User: The target is the ricin B lectin domain-containing protein from Actinacidiphila cocklensis.

Target sequence: MLAAGISTLAPAADAQAATATYWHFENKYIGKCLTSGLFGSPTASVYMAPCDNSSFFQQWDWRGADGLTNQLQNRNTGQCLEVDTKHAAGNAVFAASCTWKDSQRWAFTAVQSDDGLKGYLTDAELGVDMVYLVLDNDDNVRGDIFDALTSPSYTSWVGWHS

Starting minibinder: MLKKLLKKVKKLFKKFFKKYLKYYKKEKKKNPSKTFDELFSSPPPPEFDDMFDEMEEMQKELKKELKKAKKKKKK

The two are predicted to dock like this:
Amino acid sequence: MLAAGISTLAPAADAQAATATYWHFENKYIGKCLTSGLFGSPTASVYMAPCDNSSFFQQWDWRGADGLTNQLQNRNTGQCLEVDTKHAAGNAVFAASCTWKDSQRWAFTAVQSDDGLKGYLTDAELGVDMVYLVLDNDDNVRGDIFDALTSPSYTSWVGWHS
Amino acid sequence: MLKKLLKKVKKLFKKFFKKYLKYYKKEKKKNPSKTFDELFSSPPPPEFDDMFDEMEEMQKELKKELKKAKKKKKK
């Protein structure tokens, strides 16, 4: 069953108008893309997998039409990227029910590079310090303030969309 | 020394983020019809490229200093 792309608001007149723009995020140093789709209730895992532009598991939709920080919704699970805020480093990153809470509000602050749009996925809504989406030394996806800032290869993301 | 450098790196990243979102807000005001995706896809002015490069260079410095501190601790 293809849940993604199914809408109760199937507008007949301009069928393409309701289609979301789906982003992929790659860490070029490991050559893998941000992915979610293995089952877990109330949360789904977020992990790195080989990039596949056709995989709903790696397709992320910025939910808000407006705002400076927004939720990133996974096409496969319908859940939003979220970070646990218990630690300065090594915080868990997962997908959970989309609620408009600070731990789910991200920005992609990218510049143009030879690899395309390259920058940081950052949750700045969690207090005084910004939390960066990073990879740890075992290539697990984490939220980090301190360790993230020590390794460009684990801190920056190349983003693109269809 | 490490504490000082970390503080500098954190400040630069905060400055970049705030400056970037201020630019984004300004662009949306100029072009209200621009979508969120279009704004994140638009290359910002060259000063952001320079800041990004500086941020990456400072991260390399911080990594070096952390490695030094780890080796001292393990000794």

All structures and binding changes here are predicted, not measured.

The first candidate makes the binder swaps F17Y and S42T. Phe17, in helix 1, rests on the target's Ala107, Thr109, Thr122, Ala124 and Met130, while loop residue Ser42 has no stable contact. What happens?

Reply: The modelled interface improves, so this becomes the reference, the best design so far. Tyr17 keeps the same partners and Thr42 stays unengaged, while binder Phe40 loses target Phe108. These contacts don't explain the gain, and neither swap can be credited alone.

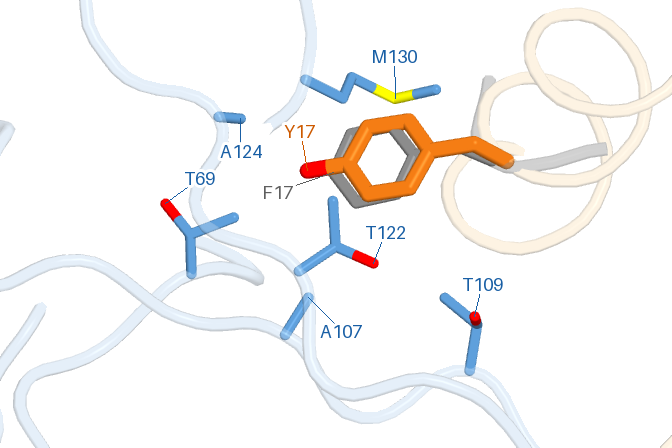
F17Y beside target Ala107, Thr109, Thr122, Ala124 and Met130, with the old side chain gray, the new one orange and the target blue. The close-ups each come from a single predicted structure, whose polar contacts are dashed; the discussion ignores those that don't recur across predictions.

User: What about F13W with F16Y in helix 1? Phe13 lies against target Tyr120, Tyr132 and Leu149, and Phe16 against Thr109, Val111 and Tyr120.

Reply: The modelled interface deteriorates sharply. Trp13 hydrogen-bonds to Tyr132 and reaches Thr122 and Met130, but leaves Leu149. Tyr16 bonds to Thr109's backbone and loses Tyr120. The larger rings may disturb the fit around Tyr120, though either could be responsible.

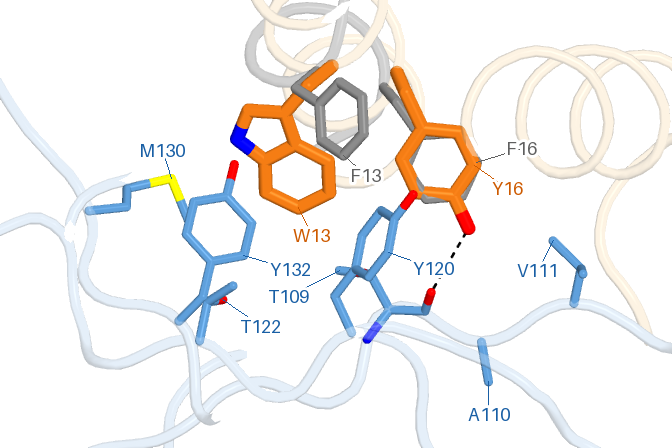
F13W and F16Y with target Thr109, Val111, Tyr120, Met130 and Tyr132.

User: And Y24W? Tyr24, further along helix 1, only grazes target Leu68.

Reply: The modelled interface holds steady. Trp24 sits more fully on Leu68, but extra contact at this edge seems to matter little, and Tyr24 stays.

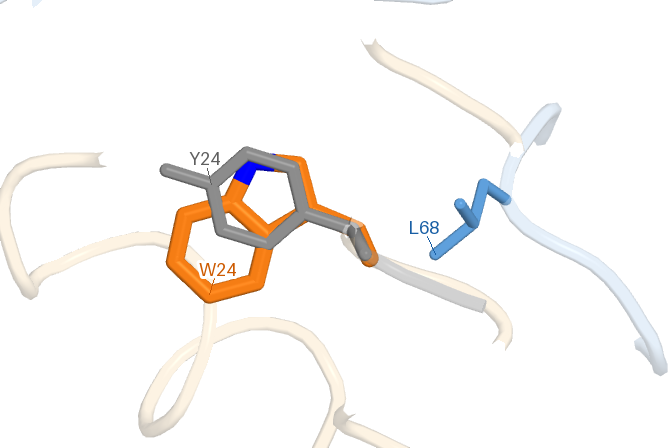
Y24W beside target Leu68.

User: Suppose helix 1 takes F16P and K25R. Phe16 covers target Thr109, Val111 and Tyr120, and Lys25 touches Leu68.

Reply: There is a large deterioration in the modelled interface, and the binder can't be placed reliably. Proline removes the ring and a backbone hydrogen bond within the helix, making it the likelier cause, although K25R isn't tested separately.

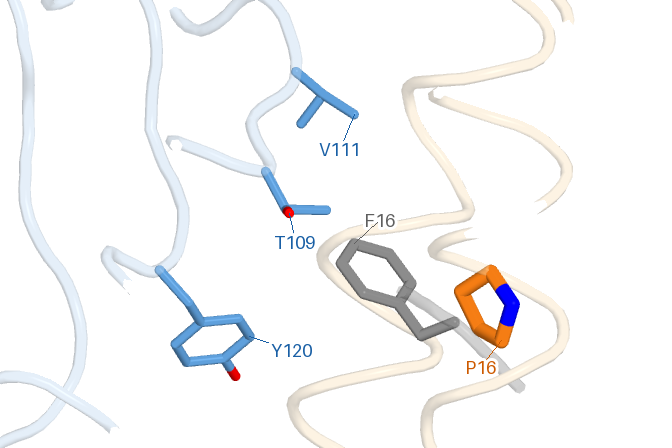
F16P with target Thr109, Val111 and Tyr120.

User: How does Q59F fare? Gln59, in helix 3, hydrogen-bonds to target Ala148's backbone and touches Leu149 and Pro152.

Reply: The modelled interface deteriorates. Phe59 keeps only Leu149, and binder Phe13 loses that same residue. This spot probably prefers a flexible side chain that can hydrogen-bond.

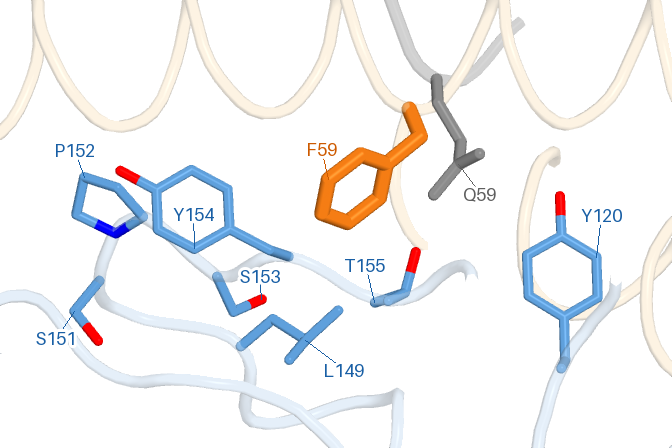
Q59F near target Leu149, Pro152 and Thr155.

User: Next is F16I with F40Y. Phe16 sits on target Thr109, Val111 and Tyr120, while Phe40, in helix 2, currently touches Leu68.

Reply: Together they make the modelled interface deteriorate. Tyr40 adds Trp23, Trp62, Ala107 and Phe108, with hydrogen bonds to the Leu68 and Phe108 backbones. Ile16, however, has no lasting contact, and binder Tyr20 loses its bond to target Ala110's backbone. A weakened helix 1 contact may outweigh what Tyr40 adds.

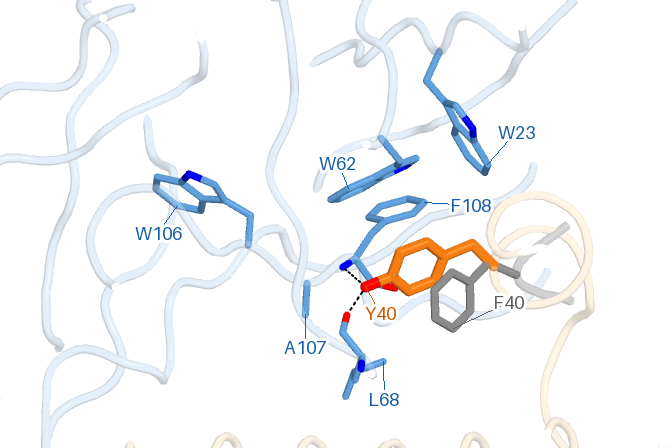
F40Y among target Trp23, Trp62, Leu68, Ala107 and Phe108.

User: What does F40L do alone, replacing that ring on target Leu68?

Reply: It improves the modelled interface and becomes the reference. Leu40 nestles against target Trp23 and Trp62. Binder Tyr17 and Tyr20 now reach Leu68, and Tyr24 reaches Gly67. The smaller hydrophobic side chain plausibly suits the tryptophans while letting helix 1 settle against the target's loop.

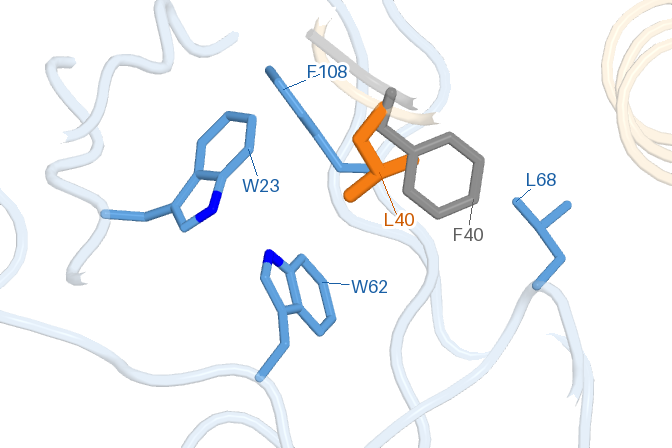
F40L with target Trp23, Trp62, Leu68 and Phe108.

User: What about K63R in helix 3, where Lys63 leans on target Thr150?

Reply: No real change appears in the modelled interface, so Lys63 stays. Arg63 merely brushes Ser153 and Tyr154, suggesting that the Thr150 contact contributes little.

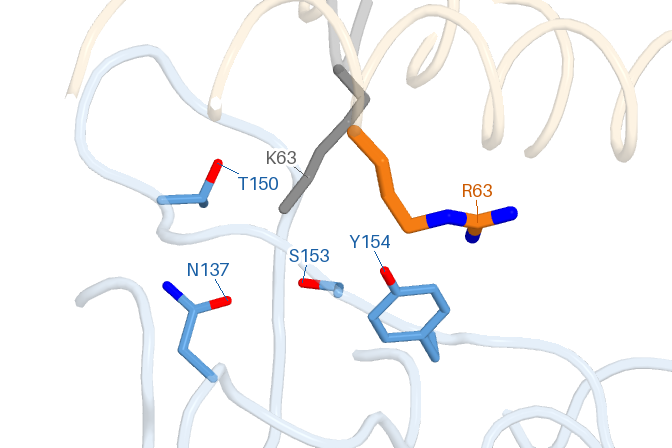
K63R near target Thr150, Ser153 and Tyr154.

User: And F16H, replacing the ring that spans target Thr109, Val111 and Tyr120?

Reply: With this single swap, the modelled interface deteriorates. His16 retains only Tyr120. Its smaller, more polar ring probably covers this patch less well than phenylalanine does.

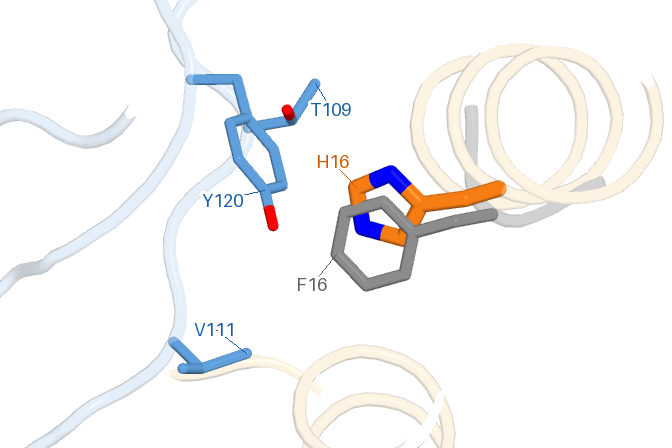
F16H beside target Thr109, Val111 and Tyr120.

User: Consider Y17F with D37K. Tyr17 touches target Leu68, Thr109, Ala124 and Met130. Asp37, in helix 2, touches Thr21 and hydrogen-bonds to Trp23.

Reply: The result is a deterioration of the modelled interface. Phe17 loses Ala124. Lys37 gives up both partners for a salt bridge to Asp61, a bond to Thr19's backbone and contact with Trp62. Lysine's side chain can't accept a hydrogen bond from Trp23, which may matter, but so may the missing hydroxyl at 17.

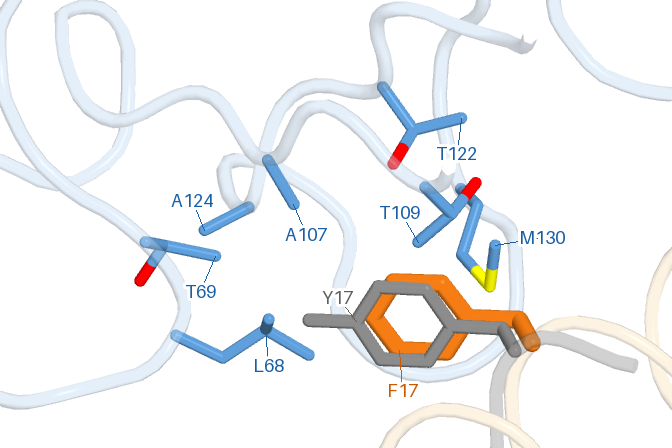
Y17F with target Leu68, Thr109, Ala124 and Met130.

User: How about D49T and F52H in helix 3? Asp49 skims target Val111 and Gln112, and Phe52 lies over Val111, Lys118, Gly119 and Tyr120.

Reply: The modelled interface is about the same, and the reference stands. Thr49 contacts Val111 and bonds to Gln112's backbone, while His52 keeps all its partners but Gly119. Both positions may be tolerant, or a gain may offset a loss.

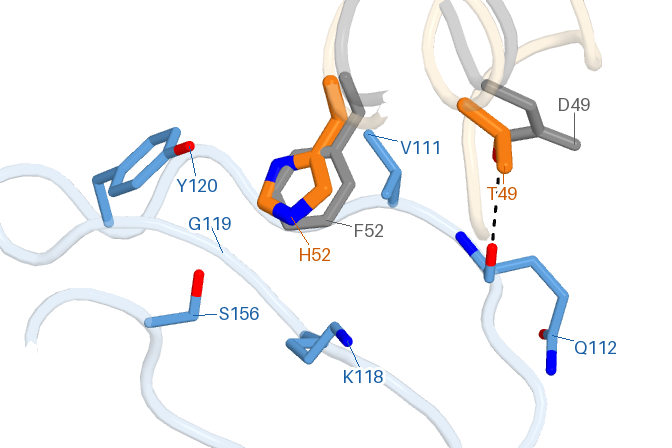
D49T and F52H near target Val111, Gln112, Lys118 and Tyr120.

User: What happens with D37N, given Asp37's contact with target Thr21 and bond to Trp23?

Reply: It leaves the modelled interface essentially unchanged and isn't kept. Asn37 preserves both interactions, so the negative charge appears dispensable when a similarly sized hydrogen-bond acceptor remains.

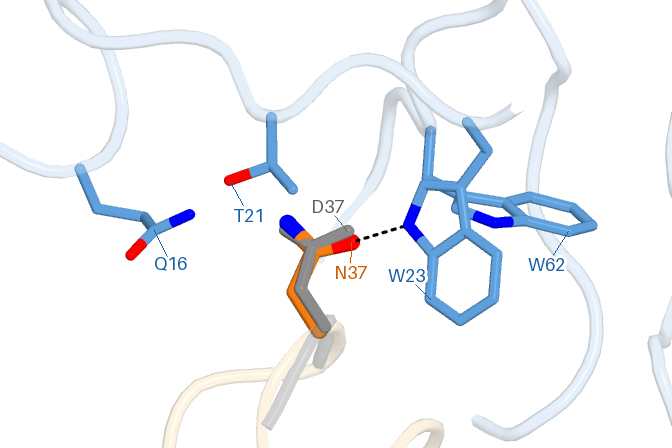
D37N beside target Thr21 and Trp23.

User: And K63Q with L66Y? Both old helix 3 residues rest on target Thr150.

Reply: The modelled interface neither improves nor deteriorates, so neither is adopted. Gln63 bonds to Pro152's backbone and touches Ser153. Tyr66 also moves onto Pro152, which binder Gln59 loses. This end of the helix seems able to trade contacts freely.

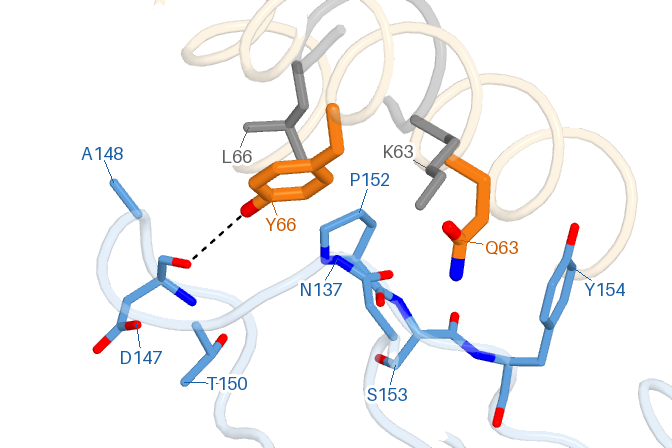
K63Q and L66Y near target Thr150, Pro152 and Ser153.

User: Take K34F with L40F. Loop residue Lys34 has no consistent partner, and Leu40 sits against target Trp23 and Trp62.

Reply: The modelled interface deteriorates severely, with no dependable binding arrangement. Restoring Phe40 presumably undoes leucine's benefit, but earlier designs docked with Phe40. A hydrophobic ring in the loop may therefore contribute too.

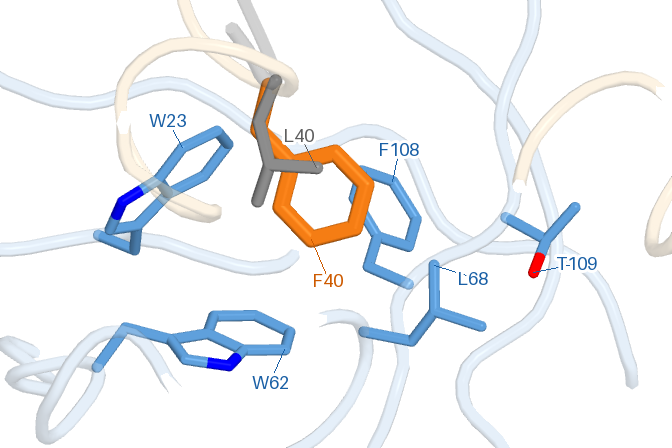
L40F with target Trp23, Trp62 and Leu68.

User: What of Q59R and K63S? Gln59 now touches target Pro152 and bonds to Thr155, while Lys63 touches Thr150.

Reply: The modelled interface stays level, and the reference remains. Arg59 keeps those interactions and adds a salt bridge to Asp144, contact with Phe146 and a bond to Pro152's backbone. Ser63 bonds to Ser153. Binder Phe16 loses target Tyr120, however, which may cancel any benefit.

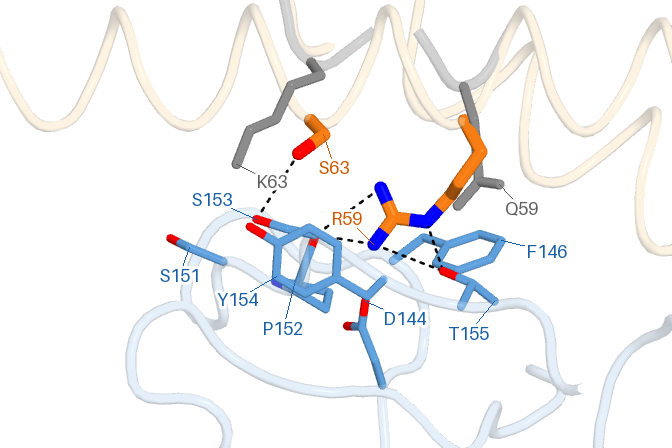
Q59R and K63S near target Asp144, Phe146, Pro152, Ser153 and Thr155.

User: And F13L with K28R in helix 1? Phe13 now meets target Tyr120, Tyr132 and Phe146, and Lys28 meets Asp66.

Reply: Little changes in the modelled interface, so neither is carried forward. Leu13 keeps the same partners, while Arg28 hardly reaches Asp66. Position 13 apparently needs hydrophobic bulk more than an aromatic ring.

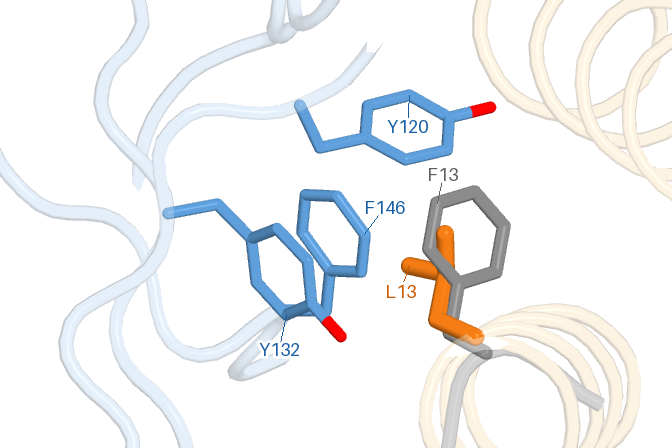
F13L among target Tyr120, Tyr132 and Phe146.

User: Which design is best overall, and what does this target want?

Reply: The best carries F17Y, S42T and F40L. Its modelled interface is confidently predicted and greatly improved over the start.

Final sequence: MLKKLLKKVKKLFKKFYKKYLKYYKKEKKKNPSKTFDELLSTPPPPEFDDMFDEMEEMQKELKKELKKAKKKKKK

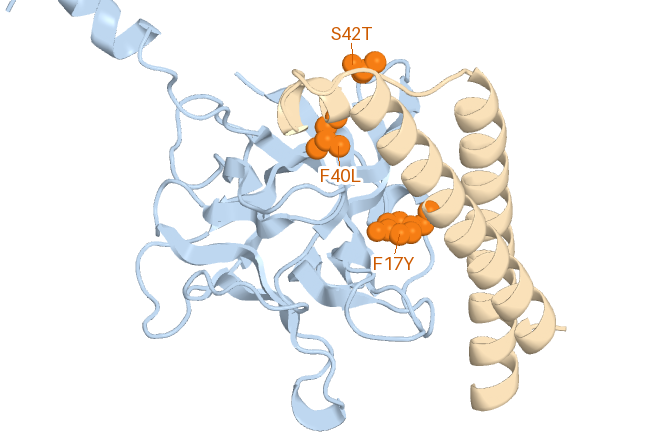
The final complex, with the target pale blue, the binder pale orange and the changed side chains as orange spheres.

The predictions favor a hydrophobic helix 1 face: phenylalanine at binder position 16 over target Thr109, Val111 and Tyr120, and phenylalanine or leucine at 13 against Tyr120, Tyr132 and Phe146. Tyrosine at 17, reaching Leu68 and Met130, belongs to the best design but is never tested alone.

In helix 2, they favor leucine over phenylalanine at 40, against target Trp23 and Trp62, and aspartate or asparagine at 37 to bond with Trp23. In helix 3, they favor a ring at 52 near Val111 and Tyr120, and a long polar residue at 59 near Pro152 and Thr155. Binder positions 24, 63 and 66 look more forgiving.

They argue against replacing Phe16, putting phenylalanine at 59, or using the pairs F13W with F16Y, Y17F with D37K, and K34F with L40F. Extra hydrogen bonds and salt bridges do not guarantee a better modelled interface, so preserving the hydrophobic fit comes first.